Side-chain swaps in a minibinder against a DUF3224 domain

The starting design is a helical minibinder of 63 residues, modelled lying across the strands of a DUF3224 domain-containing protein from Acidobacteriota.

Target, possibly one domain of the full protein: MKIKSPFKITSWEPHTEENDELADIARARIRKEFTGAMTGTSVANAILYQTPAKSGGYAALERITAKIGEREGTFVVQHSGIRGADGSGPAYGDVVPGSGTDGFEGVTGSMNIGQEDDGEFFLFDLEFK

Starting binder: MSEETKRRAESLIRAMKENGFDEMAKALEKIMNDDNASEEEFRRAIKIFAIFFSFFSPRRRRQ

The predicted pose of the binder on its target:
Amino acid sequence: MKIKSPFKITSWEPHTEENDELADIARARIRKEFTGAMTGTSVANAILYQTPAKSGGYAALERITAKIGEREGTFVVQHSGIRGADGSGPAYGDVVPGSGTDGFEGVTGSMNIGQEDDGEFFLFDLEFK
Amino acid sequence: MSEETKRRAESLIRAMKENGFDEMAKALEKIMNDDNASEEEFRRAIKIFAIFFSFFSPRRRRQ
């Protein structure tokens, strides 16, 4: 099942530590709201690194509280991406097997992040039991 | 907070608002108004937000 869900980031909560050996690797908790084929919210812990030349990479684990049609529940995705200095590079992820609750129990699949008309969206490819 | 750090924060906040990152801007504004934060804590917060903003900003103008 292909599912396109535009999102907006609704909060940013950076995490810092004194004397952090990895201070150049940024950490934040990020919250989103989704619209479109999947509606809901999410909370993620993300880590990001960017070079002086503006290439970079990120990784995140994100719990999504979702509704797709009559299905309601939660699931977790792991996603990451590498971007070159020109801003190119995809972001891909997968549903963490066994993470689904309620209407999402047993859900599997993959996702990526796309952009249209200056808006970003999650594009899911989900399989339900 | 030093004048340079304040200027960097204000510039970043303005760029965030201009690009539709209003919630990110609000989060940074909240941190910059923390009376208990040190100069180094301000600088770390600005760096972290700059990394997130740069990474998630549209790249259309580079094509």

From the binder's second helix, Met24 and Ala27 rest on target Trp12, and Ile31 on target Pro14. The third helix supplies most of the interface. Its Ile48 and Phe49 also meet target Pro14, Phe52 spreads over a patch including target Trp12, Ala26 and Leu48, and Phe55 lies across target Gly56, Gly57 and Tyr58.

All structures are computed, and so is every verdict on whether binding rises, falls or holds; nothing is measured. Each round makes its swaps in the parent sequence, meaning the best design so far. Swaps always name binder residues.

Problem 1. What consequence does p.Ile51Met/p.Pro58Gln have for binding to the target?

Solution. Predicted binding becomes stronger. The longer, flexible Met51 keeps isoleucine's contacts with target Ala26 and Leu48 and adds Tyr49. Pro58 only grazed the target, whereas Gln58 hydrogen-bonds to the backbone of target Lys54 and rests on Gly87. Binder Arg59 also gains a salt bridge to target Glu120. The credit cannot be divided between the swaps, and both enter the parent sequence.

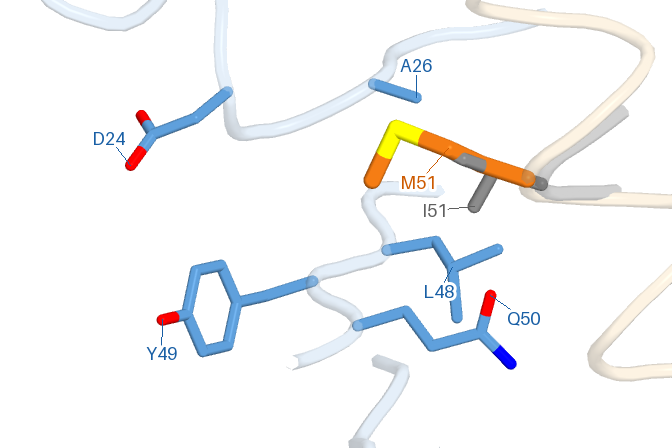
The p.Ile51Met swap near target Ala26, Leu48 and Tyr49, with the old side chain gray, the new one orange and target residues blue. Each close-up shows one of several predicted models, with close polar atoms joined by dashes; some don't hold up in repeat predictions, and the text doesn't count them.

Problem 2. Does p.Arg59Glu give better affinity than the parent sequence has?

Solution. No, predicted affinity is about equal. Arg59 pairs with target Glu120 but sits near the like charge of target Arg83. Glu59 reverses this, pairing with Arg83 and facing Glu120. One attraction and one repulsion remain either way, which may explain the tie. Arg59 stays.

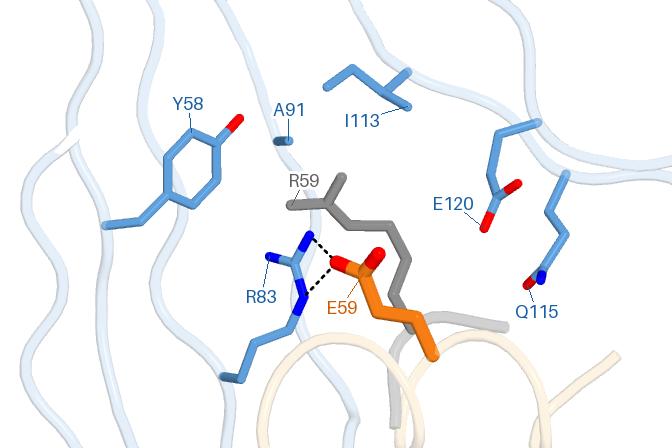
The p.Arg59Glu swap with target Arg83, Gln115 and Glu120.

Problem 3. A quick check on p.Glu23Arg/p.Met24Leu: gain, loss or wash?

Solution. A predicted loss. In the parent sequence, Glu23 touches target Ile9 and Met24 lies on target Trp12. The variant cannot be placed reliably on the target, so its contacts offer no explanation. The charge reversal, the branched leucine or both could be responsible, and neither is kept.

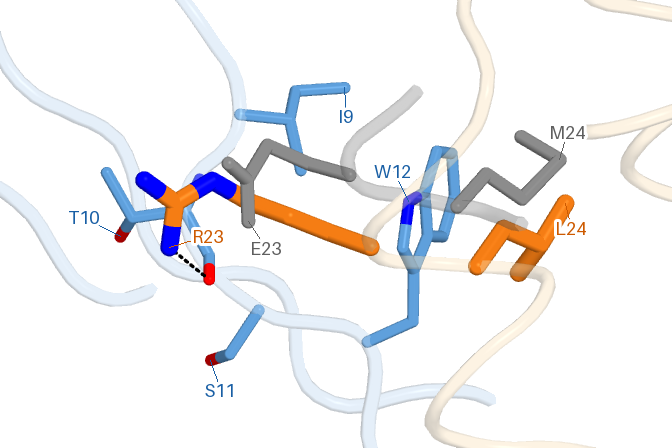
The p.Glu23Arg/p.Met24Leu swaps with target Ile9, Thr10 and Trp12.

Problem 4. How does p.Gln58Leu affect binding?

Solution. Predicted binding is essentially unchanged. Leucine cannot make glutamine's hydrogen bond to the backbone of target Lys54, and it only brushes that residue and Gly87. The bond therefore seems to be worth little here. Gln58 remains.

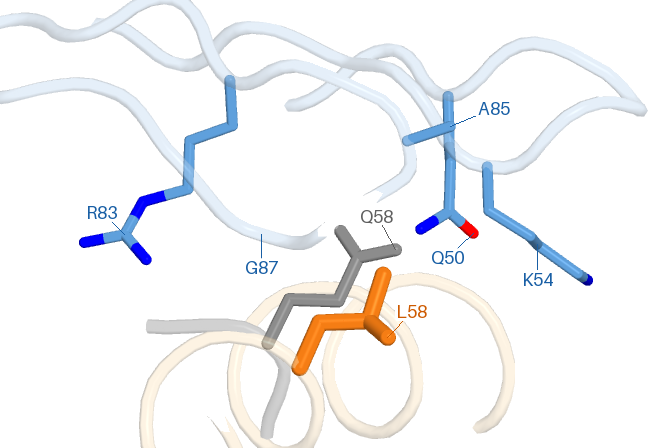
The p.Gln58Leu swap with target Gln50, Lys54 and Gly87.

Problem 5. Does p.Met24Tyr/p.Phe55Trp improve on the affinity of the parent sequence?

Solution. No, predicted affinity is poorer. Tyr24 keeps target Trp12 and adds Ile9, while Trp55 meets the same residues as phenylalanine. Elsewhere, binder Gln58 gains a hydrogen bond to target Arg83, and binder Arg60 loses a salt bridge to target Glu120. These contacts do not single out either swap, and the pair is dropped.

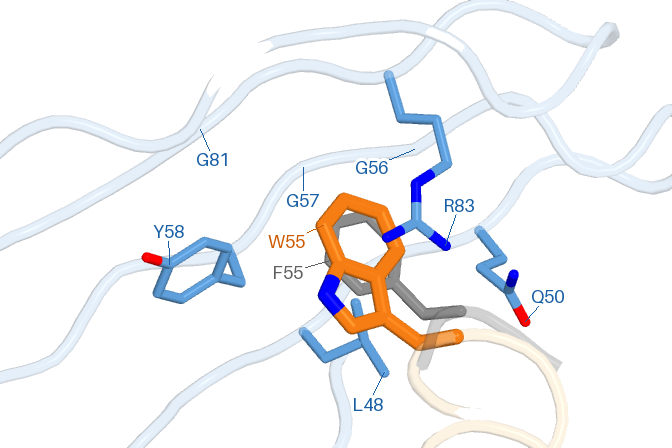
The p.Phe55Trp swap with target Leu48, Gly56, Gly57, Tyr58 and Arg83.

Problem 6. Is p.Phe49Leu a gain, a loss or a wash?

Solution. A large predicted gain. Phe49 touches target Trp12 and Pro14, while Leu49 keeps only Pro14, and binder Phe52 loses touch with target Ile30. Lost contacts do not explain an improvement. Perhaps the smaller, still hydrophobic leucine lets the helix settle more comfortably against these target rings. Leu49 joins the parent sequence.

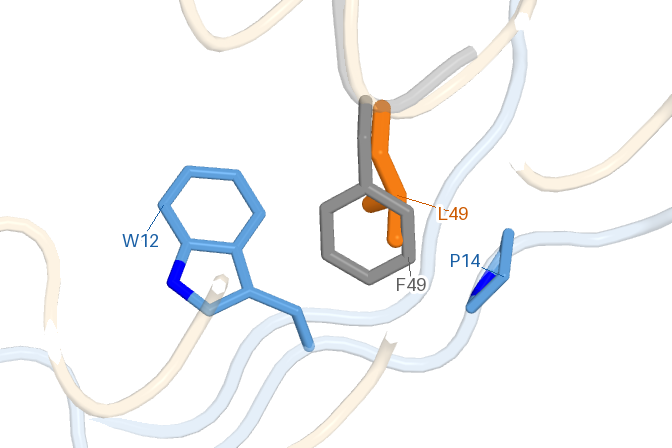
The p.Phe49Leu swap with target Trp12 and Pro14.

Problem 7. What does p.Glu23Trp do to binding?

Solution. Predicted binding becomes much weaker. Glu23 now rests on target Thr10, whereas tryptophan lies against Ile9 and Trp12. Binder Leu49 shifts from target Pro14 to Trp12, and binder Met51 loses target Tyr49. The bulky ring may disturb the fit, or the acidic group may be missed. Glu23 stays.

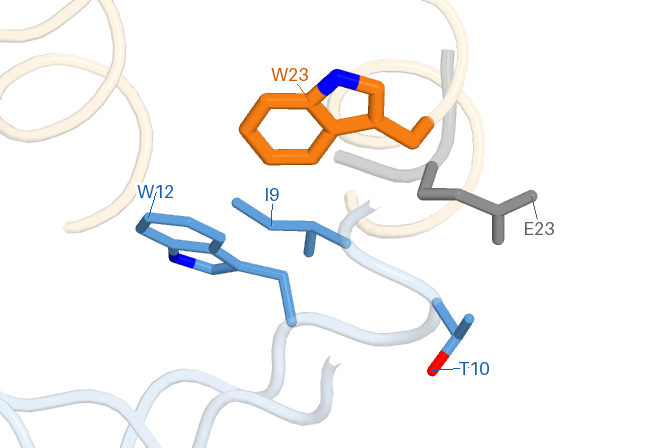
The p.Glu23Trp swap with target Ile9, Thr10 and Trp12.

Problem 8. Does p.Phe55Trp give better affinity than the parent sequence has?

Solution. Yes, predicted affinity is better. Like phenylalanine, Trp55 covers target Leu48, Gly56, Gly57, Tyr58 and Arg83, with a backbone hydrogen bond to Arg83. Glycines have no side chain, so they plausibly leave room for the broader ring. Binder Leu49 also gains target Trp12, Phe56 reaches target Ile9, and Gln58 hydrogen-bonds to target Arg83. This casts suspicion on Tyr24 in round 5, although that design still had Phe49. Trp55 is carried forward.

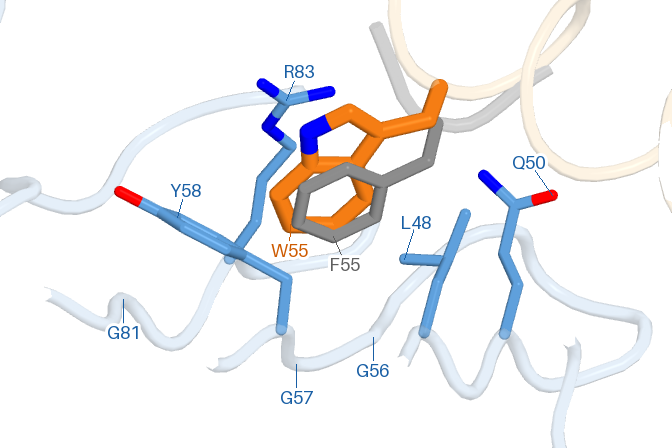
The p.Phe55Trp swap with target Leu48, Gly56, Gly57, Tyr58 and Arg83.

Problem 9. Gain, loss or wash for p.Phe52Tyr?

Solution. A predicted wash. The ring covers much the same patch, and tyrosine adds hydrogen bonds to the backbone of target Ala26 and Ala46. However, binder Glu41 and Ile48 lose target Thr16, and binder Leu49 loses target Trp12. The new bonds may merely repay those losses and the cost of taking a hydroxyl out of water. Phe52 remains.

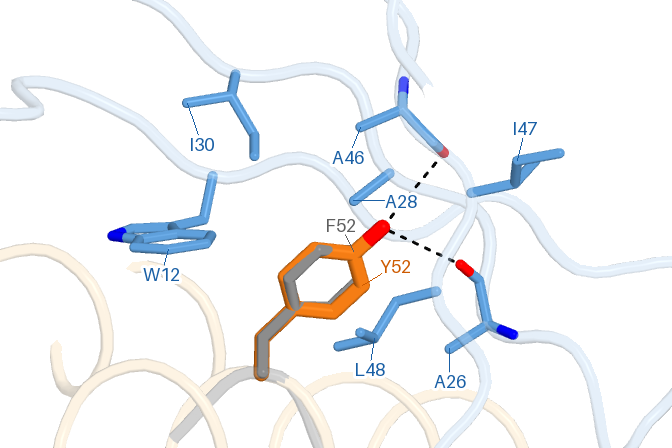
The p.Phe52Tyr swap with target Trp12, Ala26, Ala46 and Leu48.

Problem 10. What consequence does p.Glu41Arg/p.Met51Ile/p.Gln58Ala/p.Arg59Met have for binding?

Solution. Predicted binding becomes weaker. Arg41 adds a hydrogen bond to target Thr16, but Ile51 gives up target Tyr49 and Gln50. Ala58 loses the hydrogen bonds to target Lys54, Ala85 and Arg83, and Met59 touches target Glu120 without a salt bridge. Since positions 58 and 59 tolerated single swaps earlier, the shorter reach at 51 is a reasonable but unproven suspect. None is kept.

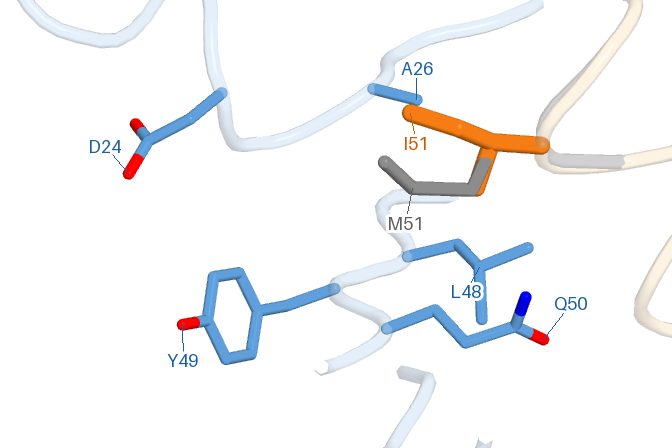
The p.Met51Ile swap with target Ala26, Leu48, Tyr49 and Gln50.

Problem 11. Does p.Arg60Lys raise affinity above that of the parent sequence?

Solution. No, predicted affinity is about equal. Both side chains are positive and only skim target Gln115, so little changes, though binder Gln58 loses its bond to the backbone of target Ala85. Arg60 stays.

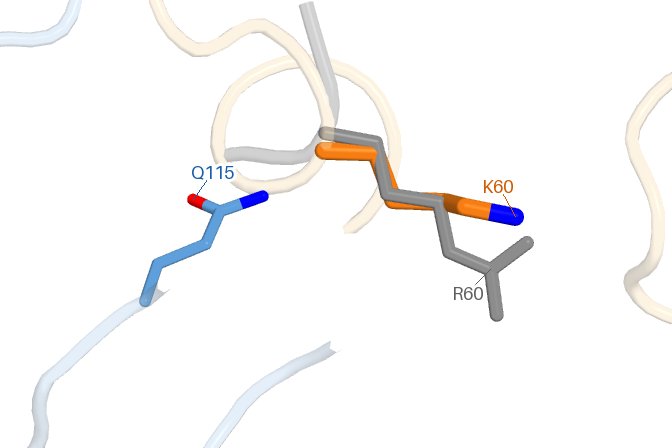
The p.Arg60Lys swap with target Gln115.

Problem 12. A quick check on p.Ala27Ile/p.Ser38Asp/p.Glu41Ala/p.Lys47Arg: gain, loss or wash?

Solution. A predicted loss. Ile27 rests on target Trp12 as alanine did, Ala41 largely lets go of target Thr16, and positions 38 and 47 have little or no target contact before or after. Binder Ile48 loses target Thr16 and Leu49 loses target Trp12. Isoleucine may crowd that tryptophan, but no swap is isolated. All are discarded.

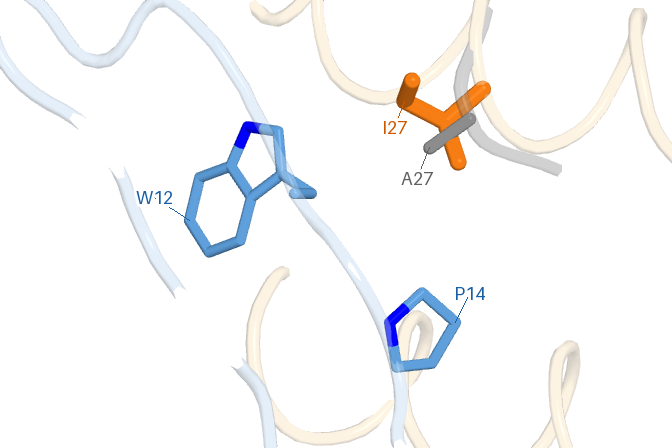
The p.Ala27Ile swap with target Trp12 and Pro14.

Problem 13. How does p.Ala9Gly/p.Ile48Val/p.Phe56Glu/p.Arg59Ala affect binding?

Solution. Predicted binding becomes stronger. Position 9, in the first helix, stays clear of the target. Val48 keeps target Pro14 and Ala26 but releases Thr16, to which binder Arg44 now hydrogen-bonds. Glu56 keeps target Trp12, loses Ile9 and approaches the like charge of Glu120. Ala59 sheds both the salt bridge to target Glu120 and the repulsion from Arg83. These mixed changes do not clearly explain the gain, and all four swaps enter the parent sequence together.

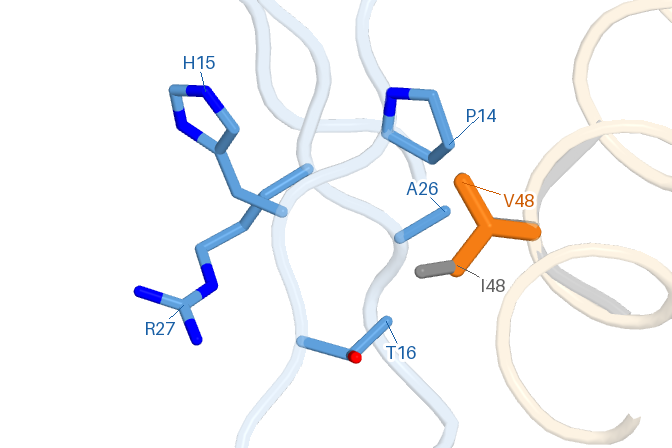
The p.Ile48Val swap with target Pro14, Thr16 and Ala26.

Problem 14. Does p.Ala27Ser/p.Phe56Tyr-like chemistry, here p.Ala27Ser/p.Glu56Tyr, give better affinity than the parent sequence has?

Solution. No, predicted affinity is poorer. Ser27 adds a hydrogen bond to the backbone of target Trp12, and Tyr56 removes the like-charge pairing while touching target Ile9, Trp12 and Glu120. The added contacts do not account for a decline. Burying serine's hydroxyl or restoring a large ring at 56 could be costly. Neither swap is kept.

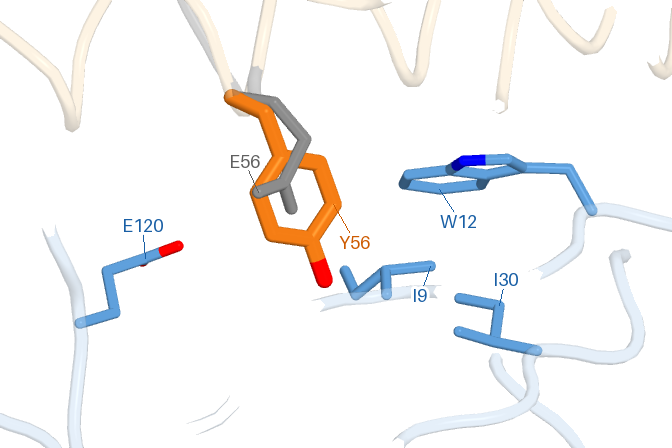
The p.Glu56Tyr swap with target Ile9, Trp12 and Glu120.

Problem 15. Is p.Glu56Asn a gain, a loss or a wash?

Solution. A predicted wash. The shorter, neutral asparagine avoids the repulsion from target Glu120 but only grazes target Trp12. These effects may cancel, or both may be small. Either way, a negative charge seems unnecessary here. Glu56 remains.

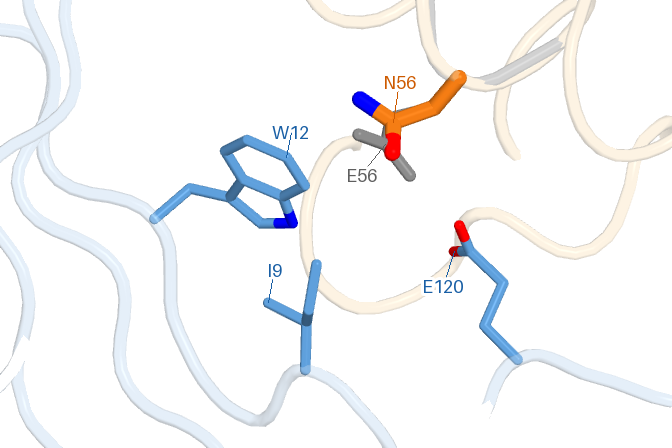
The p.Glu56Asn swap with target Trp12 and Glu120.

Problem 16. What consequence does p.Glu23Trp have for binding in the present parent sequence?

Solution. Predicted binding becomes much weaker. Tryptophan keeps glutamate's contact with target Thr10 and adds Trp12, so the contacts do not explain the drop. Its agreement with round 7 suggests a problem with the swap itself, and Glu23 stays.

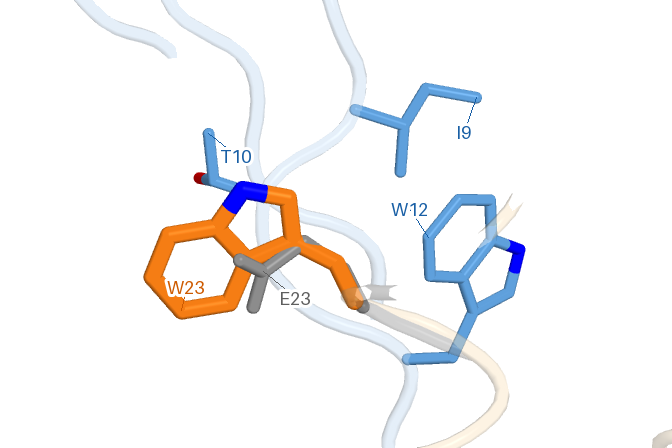
The p.Glu23Trp swap with target Ile9, Thr10 and Trp12.

The best design is the one from round 13, carrying p.Ala9Gly/p.Ile48Val/p.Phe49Leu/p.Ile51Met/p.Phe55Trp/p.Phe56Glu/p.Pro58Gln/p.Arg59Ala. It is predicted to bind far better than the start, with a confidently modelled interface.

Final binder: MSEETKRRGESLIRAMKENGFDEMAKALEKIMNDDNASEEEFRRAIKVLAMFFSWESQARRRQ

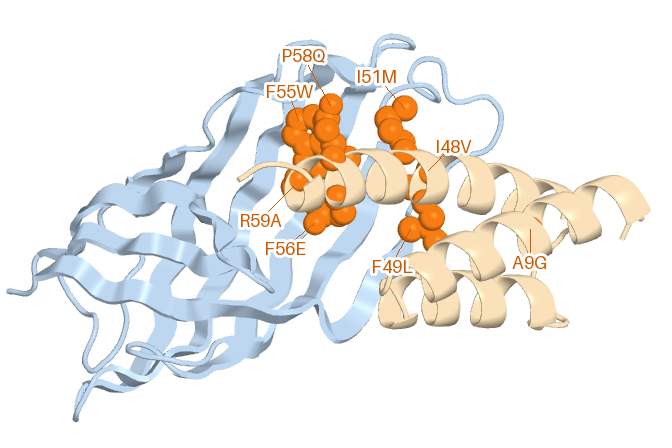
The final complex, with the target pale blue, the binder pale orange and side chains that differ from the start as orange spheres.

The predictions favor a hydrophobic face on the binder's third helix, with side chains sized to their sites. The clearest preferences are leucine at 49, by target Trp12 and Pro14, and tryptophan at 55, over target Gly56 and Gly57. Position 52 holds the central patch with either phenylalanine or tyrosine. Val48 and Met51 complete this face, though each arrived with other swaps. Around it, binder Arg44, Ser54 and Gln58 hydrogen-bond to target Thr16, Gln50 and Arg83, respectively. Position 56 accepts glutamate or asparagine, and positions 58 to 60 seem tolerant, with no salt bridge needed at 59.

On the second helix, the predictions favor keeping Glu23, Met24 and Ala27 beside target Thr10 and Trp12. Every design that altered them fares worse, although only tryptophan at 23 was tested alone. That swap is the clearest one to avoid, along with a return to phenylalanine at 49. Extra contacts or hydrogen bonds are not in themselves a reason to expect tighter binding to this target.